# Designing a minibinder against Auritidibacter shikimate kinase

The target is shikimate kinase from Auritidibacter.

Target sequence: MSSHTRGQPIALVGPMGSGKSSLAPVLAAELGYDHVDTDELFAHQHGPIPEFFRVHGEPGFRDAEAQVVAEALTGKQQTVISLGGGAVLRDTTRDFLVEHCYVIYLQVSTREALRRLDDGQGRPMLENNPAETWEQIATERDRLYRSVADQVVDTTADSPRQLAGKIARRYRRAEKTHDH

Starting binder: DKLGYLRFELTTSEEVFKALVKELKKFLRKNGSDSPIFGVKTSDGFLIFIRAPEEVLPKVIEIIAKFLSR

Every structure and effect described here comes from computer prediction, and none has been measured.

## The loop before strand 2

What does changing the binder's Asp34 to Met do? This loop aspartate only grazes the target's Ser3 and His100.

Result: Predicted affinity is essentially unchanged, so the starting design remains the current lead. Methionine brushes the same residues, and its greasy side chain seems to find nothing to grip.

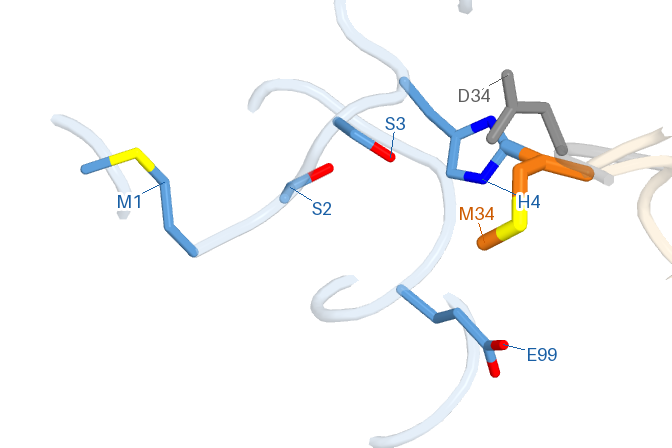
Asp34 to Met near target Ser3 and Glu99, with the old side chain gray, the new one orange and target residues blue. Here and below, any dashes link polar atoms that lie close in one sampled model; the text goes by what most predictions agree on, which may be fewer bonds.

How about Asp34 to Asn? This keeps the shape of the lightly touching aspartate but removes its charge.

Result: The substitution is expected to enhance affinity, and this mutant becomes the current lead. Asn34 lies loosely against target Glu99 and His100. Losing a negative charge near Glu99 might help, but methionine lost it too, so the small polar amide may also matter.

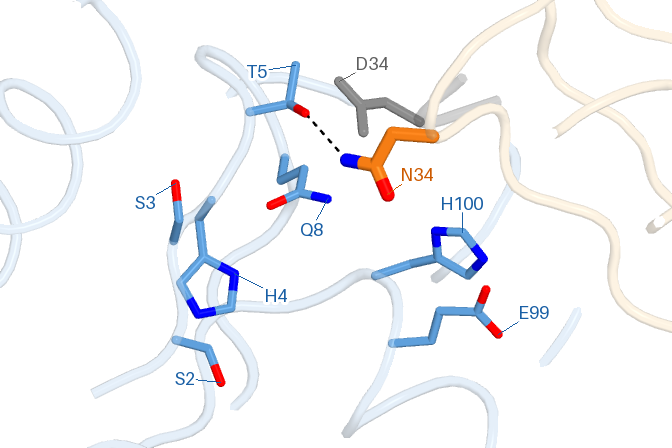
Asp34 to Asn beside target Ser3, Glu99 and His100.

## The central strands and their surroundings

What happens with Phe38 to Leu plus Val40 to Leu? On strand 2, Phe38 rests against target Ala70, Leu73, Thr92, Thr93 and Phe96, while Val40 meets Gln67.

Result: Predicted affinity rises, and both leucines are kept. Leu38 contacts target Ala70, Thr74 and Phe96, and Leu40 reaches Ala66, Gln67 and Arg90. The binder also gains hydrogen bonds from Tyr5 to target Thr74 and from the Lys41 backbone to target Arg90. The strand may sit more snugly, though neither substitution can be credited alone.

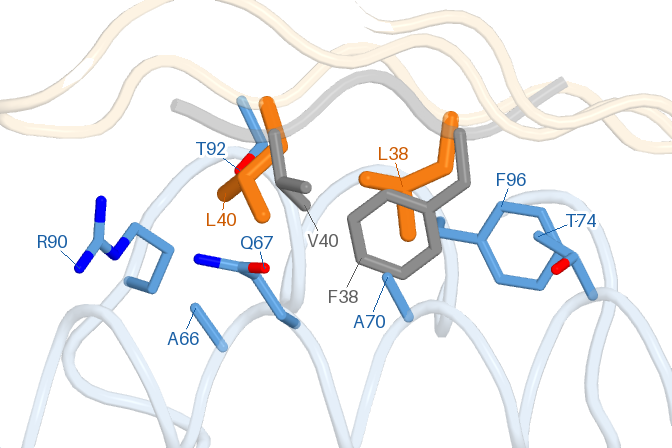
Phe38 to Leu and Val40 to Leu against target Ala66, Gln67, Ala70, Arg90 and Phe96.

And Leu40 to Ile with Leu47 to Asn? Leu40 spans target Ala66, Gln67 and Arg90, and Leu47, on strand 3, leans on Gln67.

Result: The pair is expected to reduce affinity and is dropped. Ile40 touches only target Ala66 and Ala70, while Asn47 hardly reaches Gln67. Thinner packing around Gln67 is a plausible cause, and either substitution could be responsible.

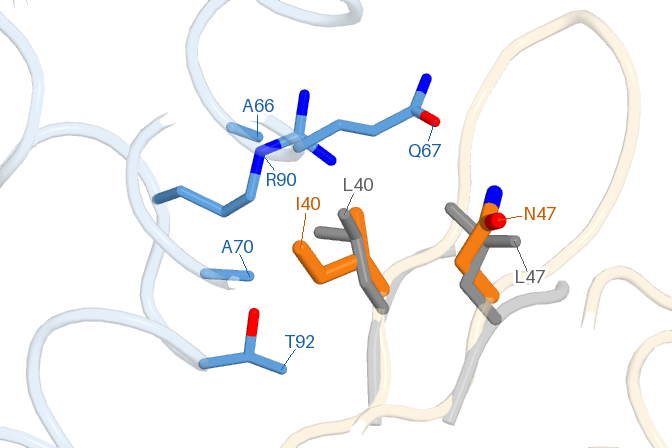
Leu40 to Ile and Leu47 to Asn around target Ala66, Gln67 and Ala70.

What does Leu38 to Val do? The leucine sits among target Ala70, Thr74 and Phe96.

Result: Predicted affinity falls sharply, so leucine stays. Valine keeps target Ala70 and Phe96 but loses Thr74, and binder Tyr5 loses its hydrogen bond to that threonine. Valine is shorter and branches near the backbone, so it probably underfills this patch.

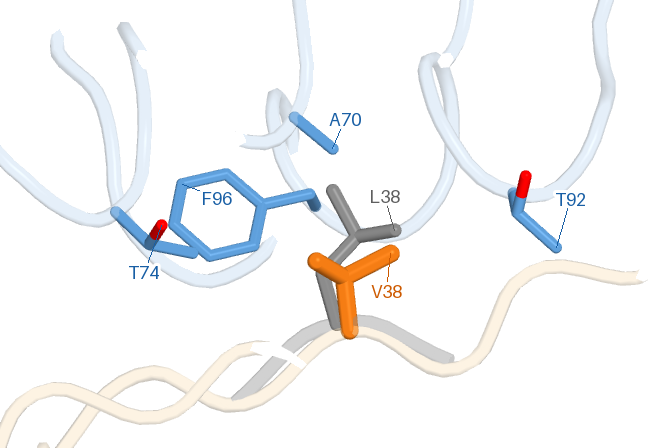
Leu38 to Val among target Ala70, Thr74, Thr92 and Phe96.

What about Glu54 to Lys? This glutamate, on the binder's second helix, makes no consistent contact with the target.

Result: Little change in affinity is predicted, and the current lead stands. Lysine has no lasting partner either, which likely explains why reversing the charge matters so little.

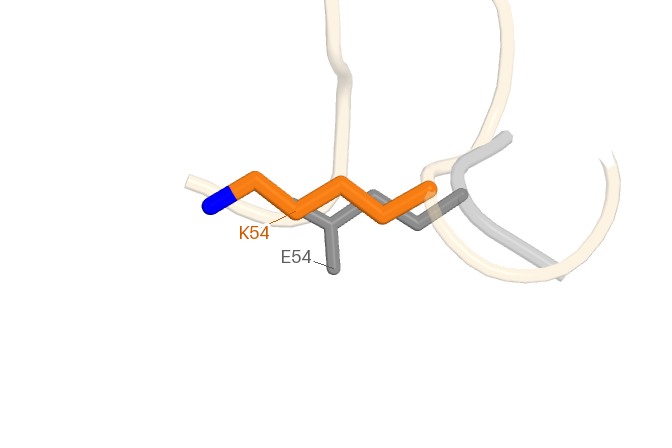
Glu54 to Lys, with no target residue close enough to show.

How does Leu38 to Gln fare? It puts a polar amide where leucine meets target Ala70, Thr74 and Phe96.

Result: This is expected to reduce affinity greatly and is not kept. The mutant has no reliably predicted binding position, so its contacts are unknown. Burying an amide against this largely nonpolar surface would probably cost hydrogen bonds to water without replacing them.

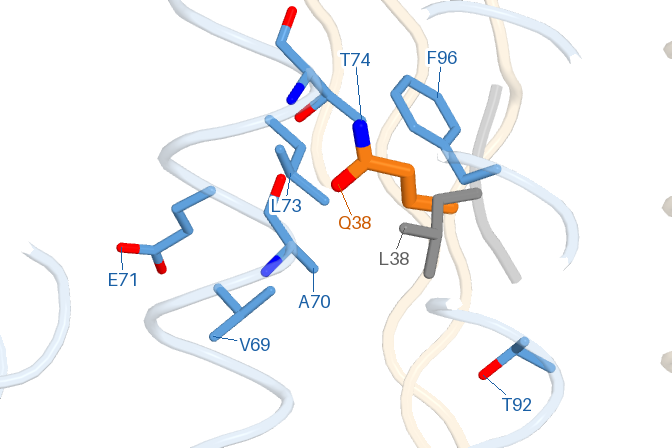
Leu38 to Gln, overlaid on the earlier design's pose, near target Ala70, Thr74 and Phe96.

What comes of Pro36 to Ala? The proline, early in strand 2, lies against target Phe96 and His100.

Result: Predicted affinity is higher, making this the current lead. Alanine keeps both contacts. Binder Leu3 now meets target Gln77, although Tyr5 loses its hydrogen bond to Thr74 and binder Arg51 leaves Gly75. The contacts don't clearly explain the gain, but removing proline's ring may let the strand settle.

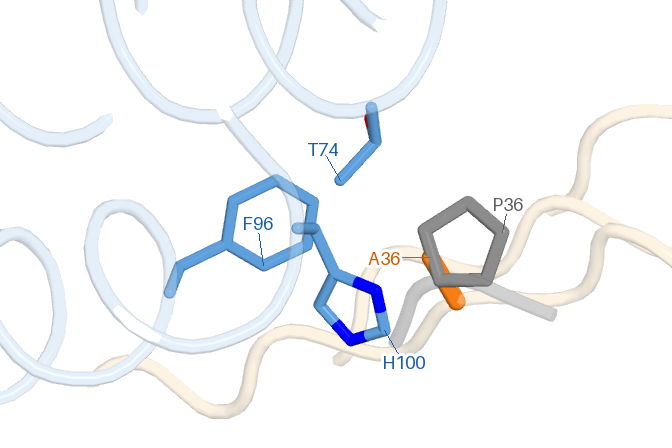
Pro36 to Ala next to target Thr74, Phe96 and His100.

What if Leu38 to Phe is paired with Arg51 to Leu? Leu38 now touches target Ala70 and Phe96. Arg51, on strand 3, hydrogen-bonds to the backbone of target Thr74 and rests on Gln77.

Result: Lower affinity is predicted, and neither is adopted. Phe38 adds target Thr92 and Thr93, while Leu51 keeps Gln77 but cannot make arginine's hydrogen bond. Binder Leu3 also loses Gln77. The ring's extra contacts do not rescue the pair, and the cause could lie at either position.

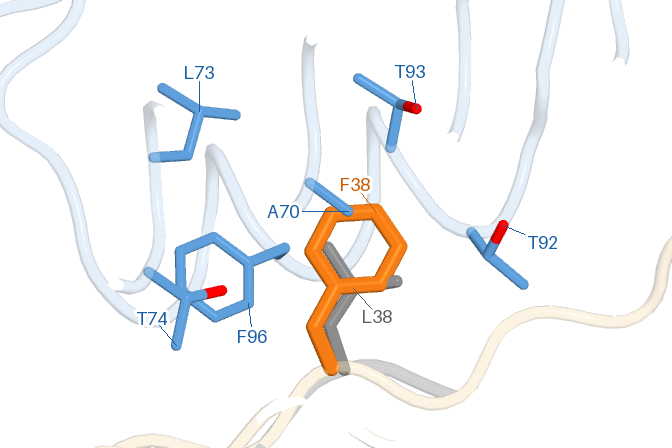
Leu38 to Phe among target Ala70, Thr92, Thr93 and Phe96.

How do Tyr5 to His and Leu38 to Val behave together? Tyr5, on strand 1, covers target Thr74 and Gly75, and Leu38 contacts Ala70 and Phe96.

Result: Predicted affinity drops steeply, and the mutant is set aside. His5 retains only target Gly75, Val38 keeps both partners, and binder Leu40 loses target Arg90. Valine alone caused a large predicted loss earlier, so histidine's share is unclear.

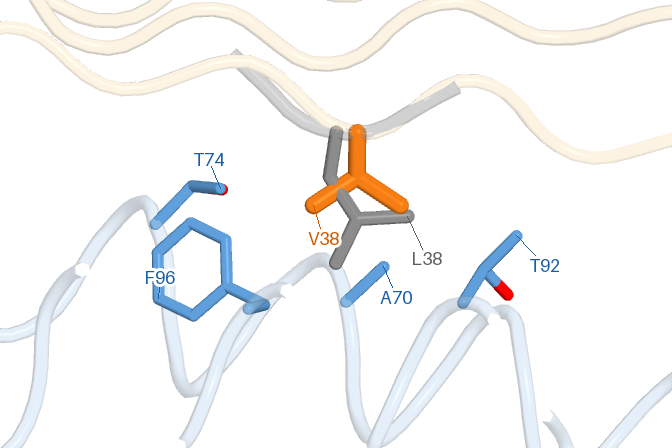
Leu38 to Val beside target Ala70, Thr74 and Phe96.

## The loops and the rim

Does Ser35 to Gly matter? This loop serine just skims target His100.

Result: Predicted affinity holds about level, and the current lead is unchanged. Glycine makes the same glancing contact, suggesting that the hydroxyl contributes little.

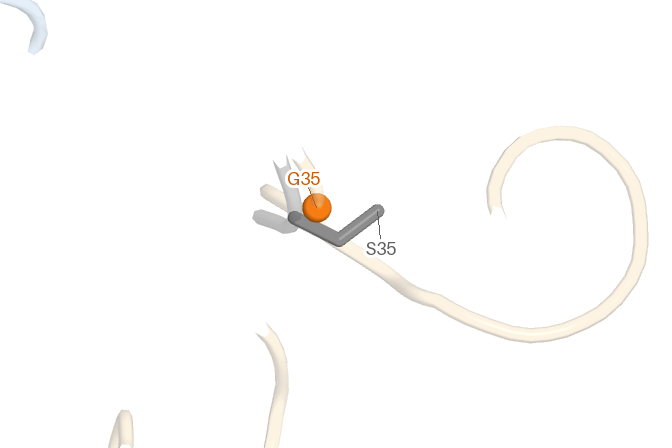
Ser35 to Gly, with no target residue near enough to draw.

And Ser43 to Gly? In the loop after strand 2, this serine hydrogen-bonds to target Asp63 through both backbone and side chain.

Result: No real shift in affinity is expected, so serine remains. Glycine preserves the backbone bond. The lost side-chain bond may be worth little because water can replace it.

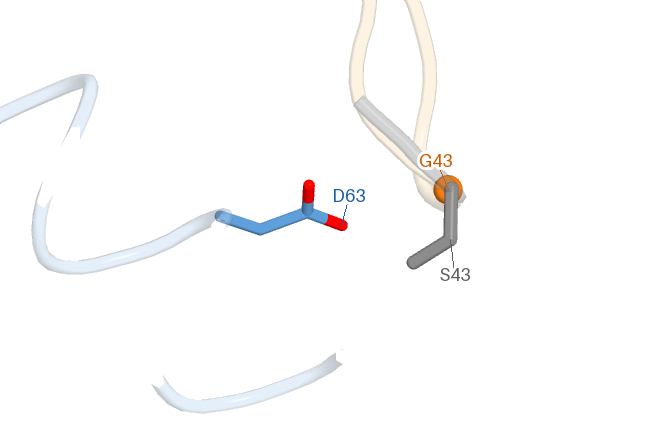
Ser43 to Gly beside target Asp63.

What follows from Tyr5 to Asn with Arg51 to Asn? Tyr5 lies over target Thr74 and Gly75, while Arg51 bonds to the Thr74 backbone and touches Gln77.

Result: These substitutions are expected to reduce affinity severely and are discarded. Asn5 scarcely reaches tyrosine's partners, and Asn51 touches target Thr74 without the hydrogen bond. Binder Ala36 also loses target His100. Shortening both side chains probably uncovers this edge, though their effects cannot be separated.

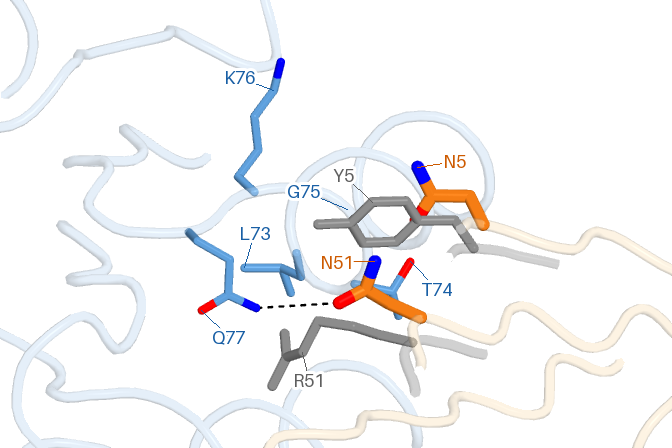
Tyr5 to Asn and Arg51 to Asn near target Thr74, Gly75 and Gln77.

What about Leu3 to Asn plus Ser43 to Phe? Leu3 rests on target Gln77, and Ser43 hydrogen-bonds to Asp63.

Result: Predicted affinity is much the same, and the current lead stays. Asn3 hydrogen-bonds to target Gln77. Phe43 keeps the backbone bond to target Asp63 and lies against it and Pro59. Both positions may be tolerant, or their effects may cancel.

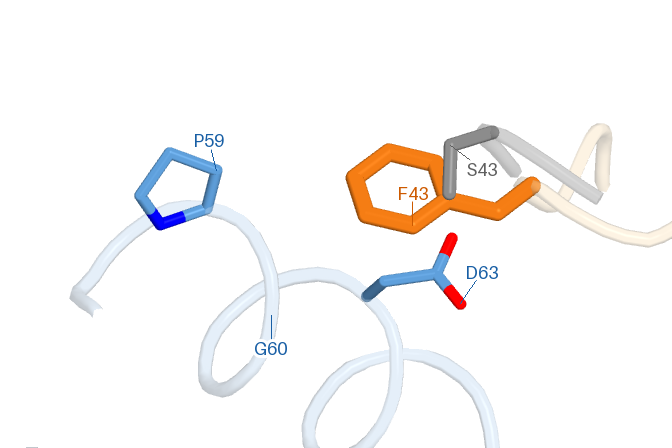
Ser43 to Phe near target Pro59, Gly60 and Asp63.

## The face of the sheet

How do Tyr5 to Asp and Leu38 to Asn fare? Tyrosine covers target Thr74 and Gly75, and leucine meets Ala70 and Phe96.

Result: Far lower affinity is predicted, so neither is kept. No dependable binding arrangement emerges. A polar residue at 38 may be enough to explain this, as glutamine suggests, but Asp5 could contribute.

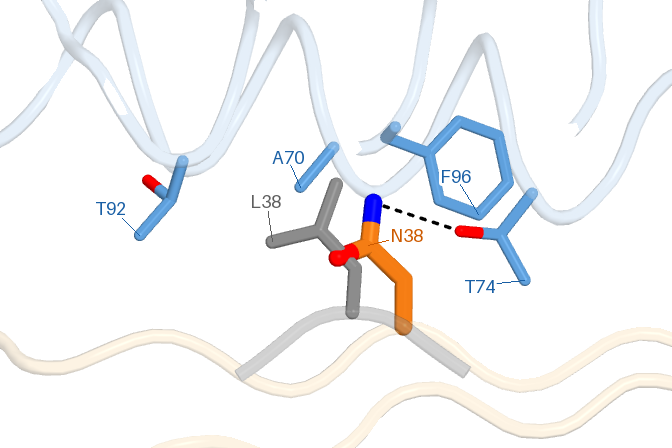
Leu38 to Asn near target Ala70, Thr74 and Phe96.

What do Ala36 to His and Leu47 to Met do? Ala36 sits against target Phe96 and His100, and Leu47 against Gln67.

Result: The combination is expected to reduce affinity substantially and is left behind. His36 adds contact with target Thr74 and a hydrogen bond to His100, while Met47 stays on Gln67. Binder Arg51 shifts its hydrogen bond from the backbone of target Thr74 to that of Lys76. Histidine's bulk may displace the sheet, though methionine cannot be ruled out.

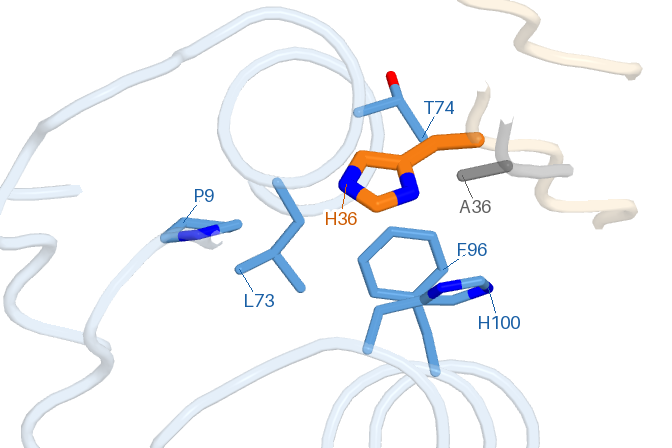
Ala36 to His among target Thr74, Phe96 and His100.

What happens when Ser35 to Gly accompanies Gly39 to Pro? Ser35 skims target His100, and Gly39, in strand 2, is only faintly in touch with Thr92.

Result: Predicted affinity improves, and this mutant becomes the current lead. Pro39 nestles against target Thr92 and makes a backbone hydrogen bond to it. Binder Leu38 gains target Thr74 and Thr92, and binder Phe49 gains Gln67, while Arg51 loses its contacts. Ser35 to Gly alone was neutral, so proline is the likely contributor, perhaps by stiffening the strand in a suitable shape.

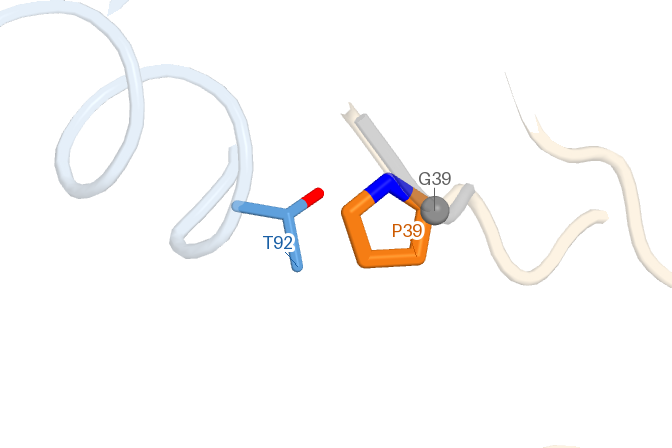
Gly39 to Pro against target Thr92.

## What this target wants

That last mutant is the best overall, with a confidently modelled interface and far higher predicted affinity than the start. It carries Asn34, Gly35, Ala36, Leu38, Pro39 and Leu40.

Final binder: DKLGYLRFELTTSEEVFKALVKELKKFLRKNGSNGAILPLKTSDGFLIFIRAPEEVLPKVIEIIAKFLSR

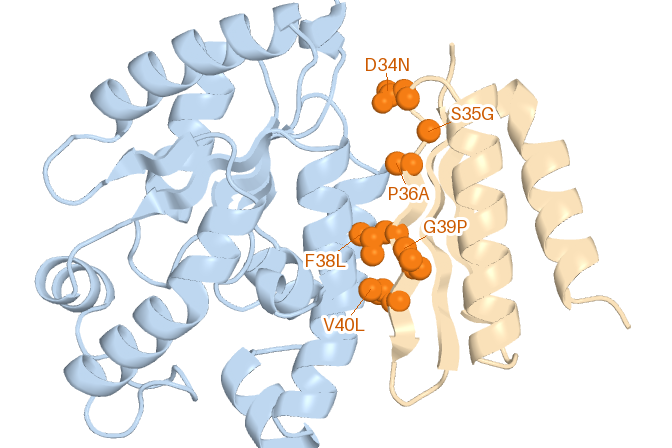
The final complex, with the target pale blue, the binder pale orange and side chains that differ from the start as orange spheres.

The predictions favor a closely fitting, mostly nonpolar strand 2. Binder position 38 has the clearest preference: leucine, set among target Ala70, Thr74, Thr92 and Phe96. They also favor a small alanine at 36 by target Phe96 and His100, proline at 39 on Thr92, and a neutral asparagine at 34.

Other preferences rest on paired substitutions and are less certain. These include the binder's Leu40 and Leu47 around target Gln67, and its aromatic Tyr5 over target Thr74 and Gly75. In the model, binder Phe49 adds packing, and the backbones of binder Lys41 and Ser43 bond to target Arg90 and Asp63. The side chains at binder positions 35, 43 and 54 appear to matter little.

The predictions argue against valine or polar amides at 38 and, more tentatively, against bulk at 36 or shortening Tyr5 and Arg51 together. Here, fit seems a better guide to predicted affinity than added contacts alone.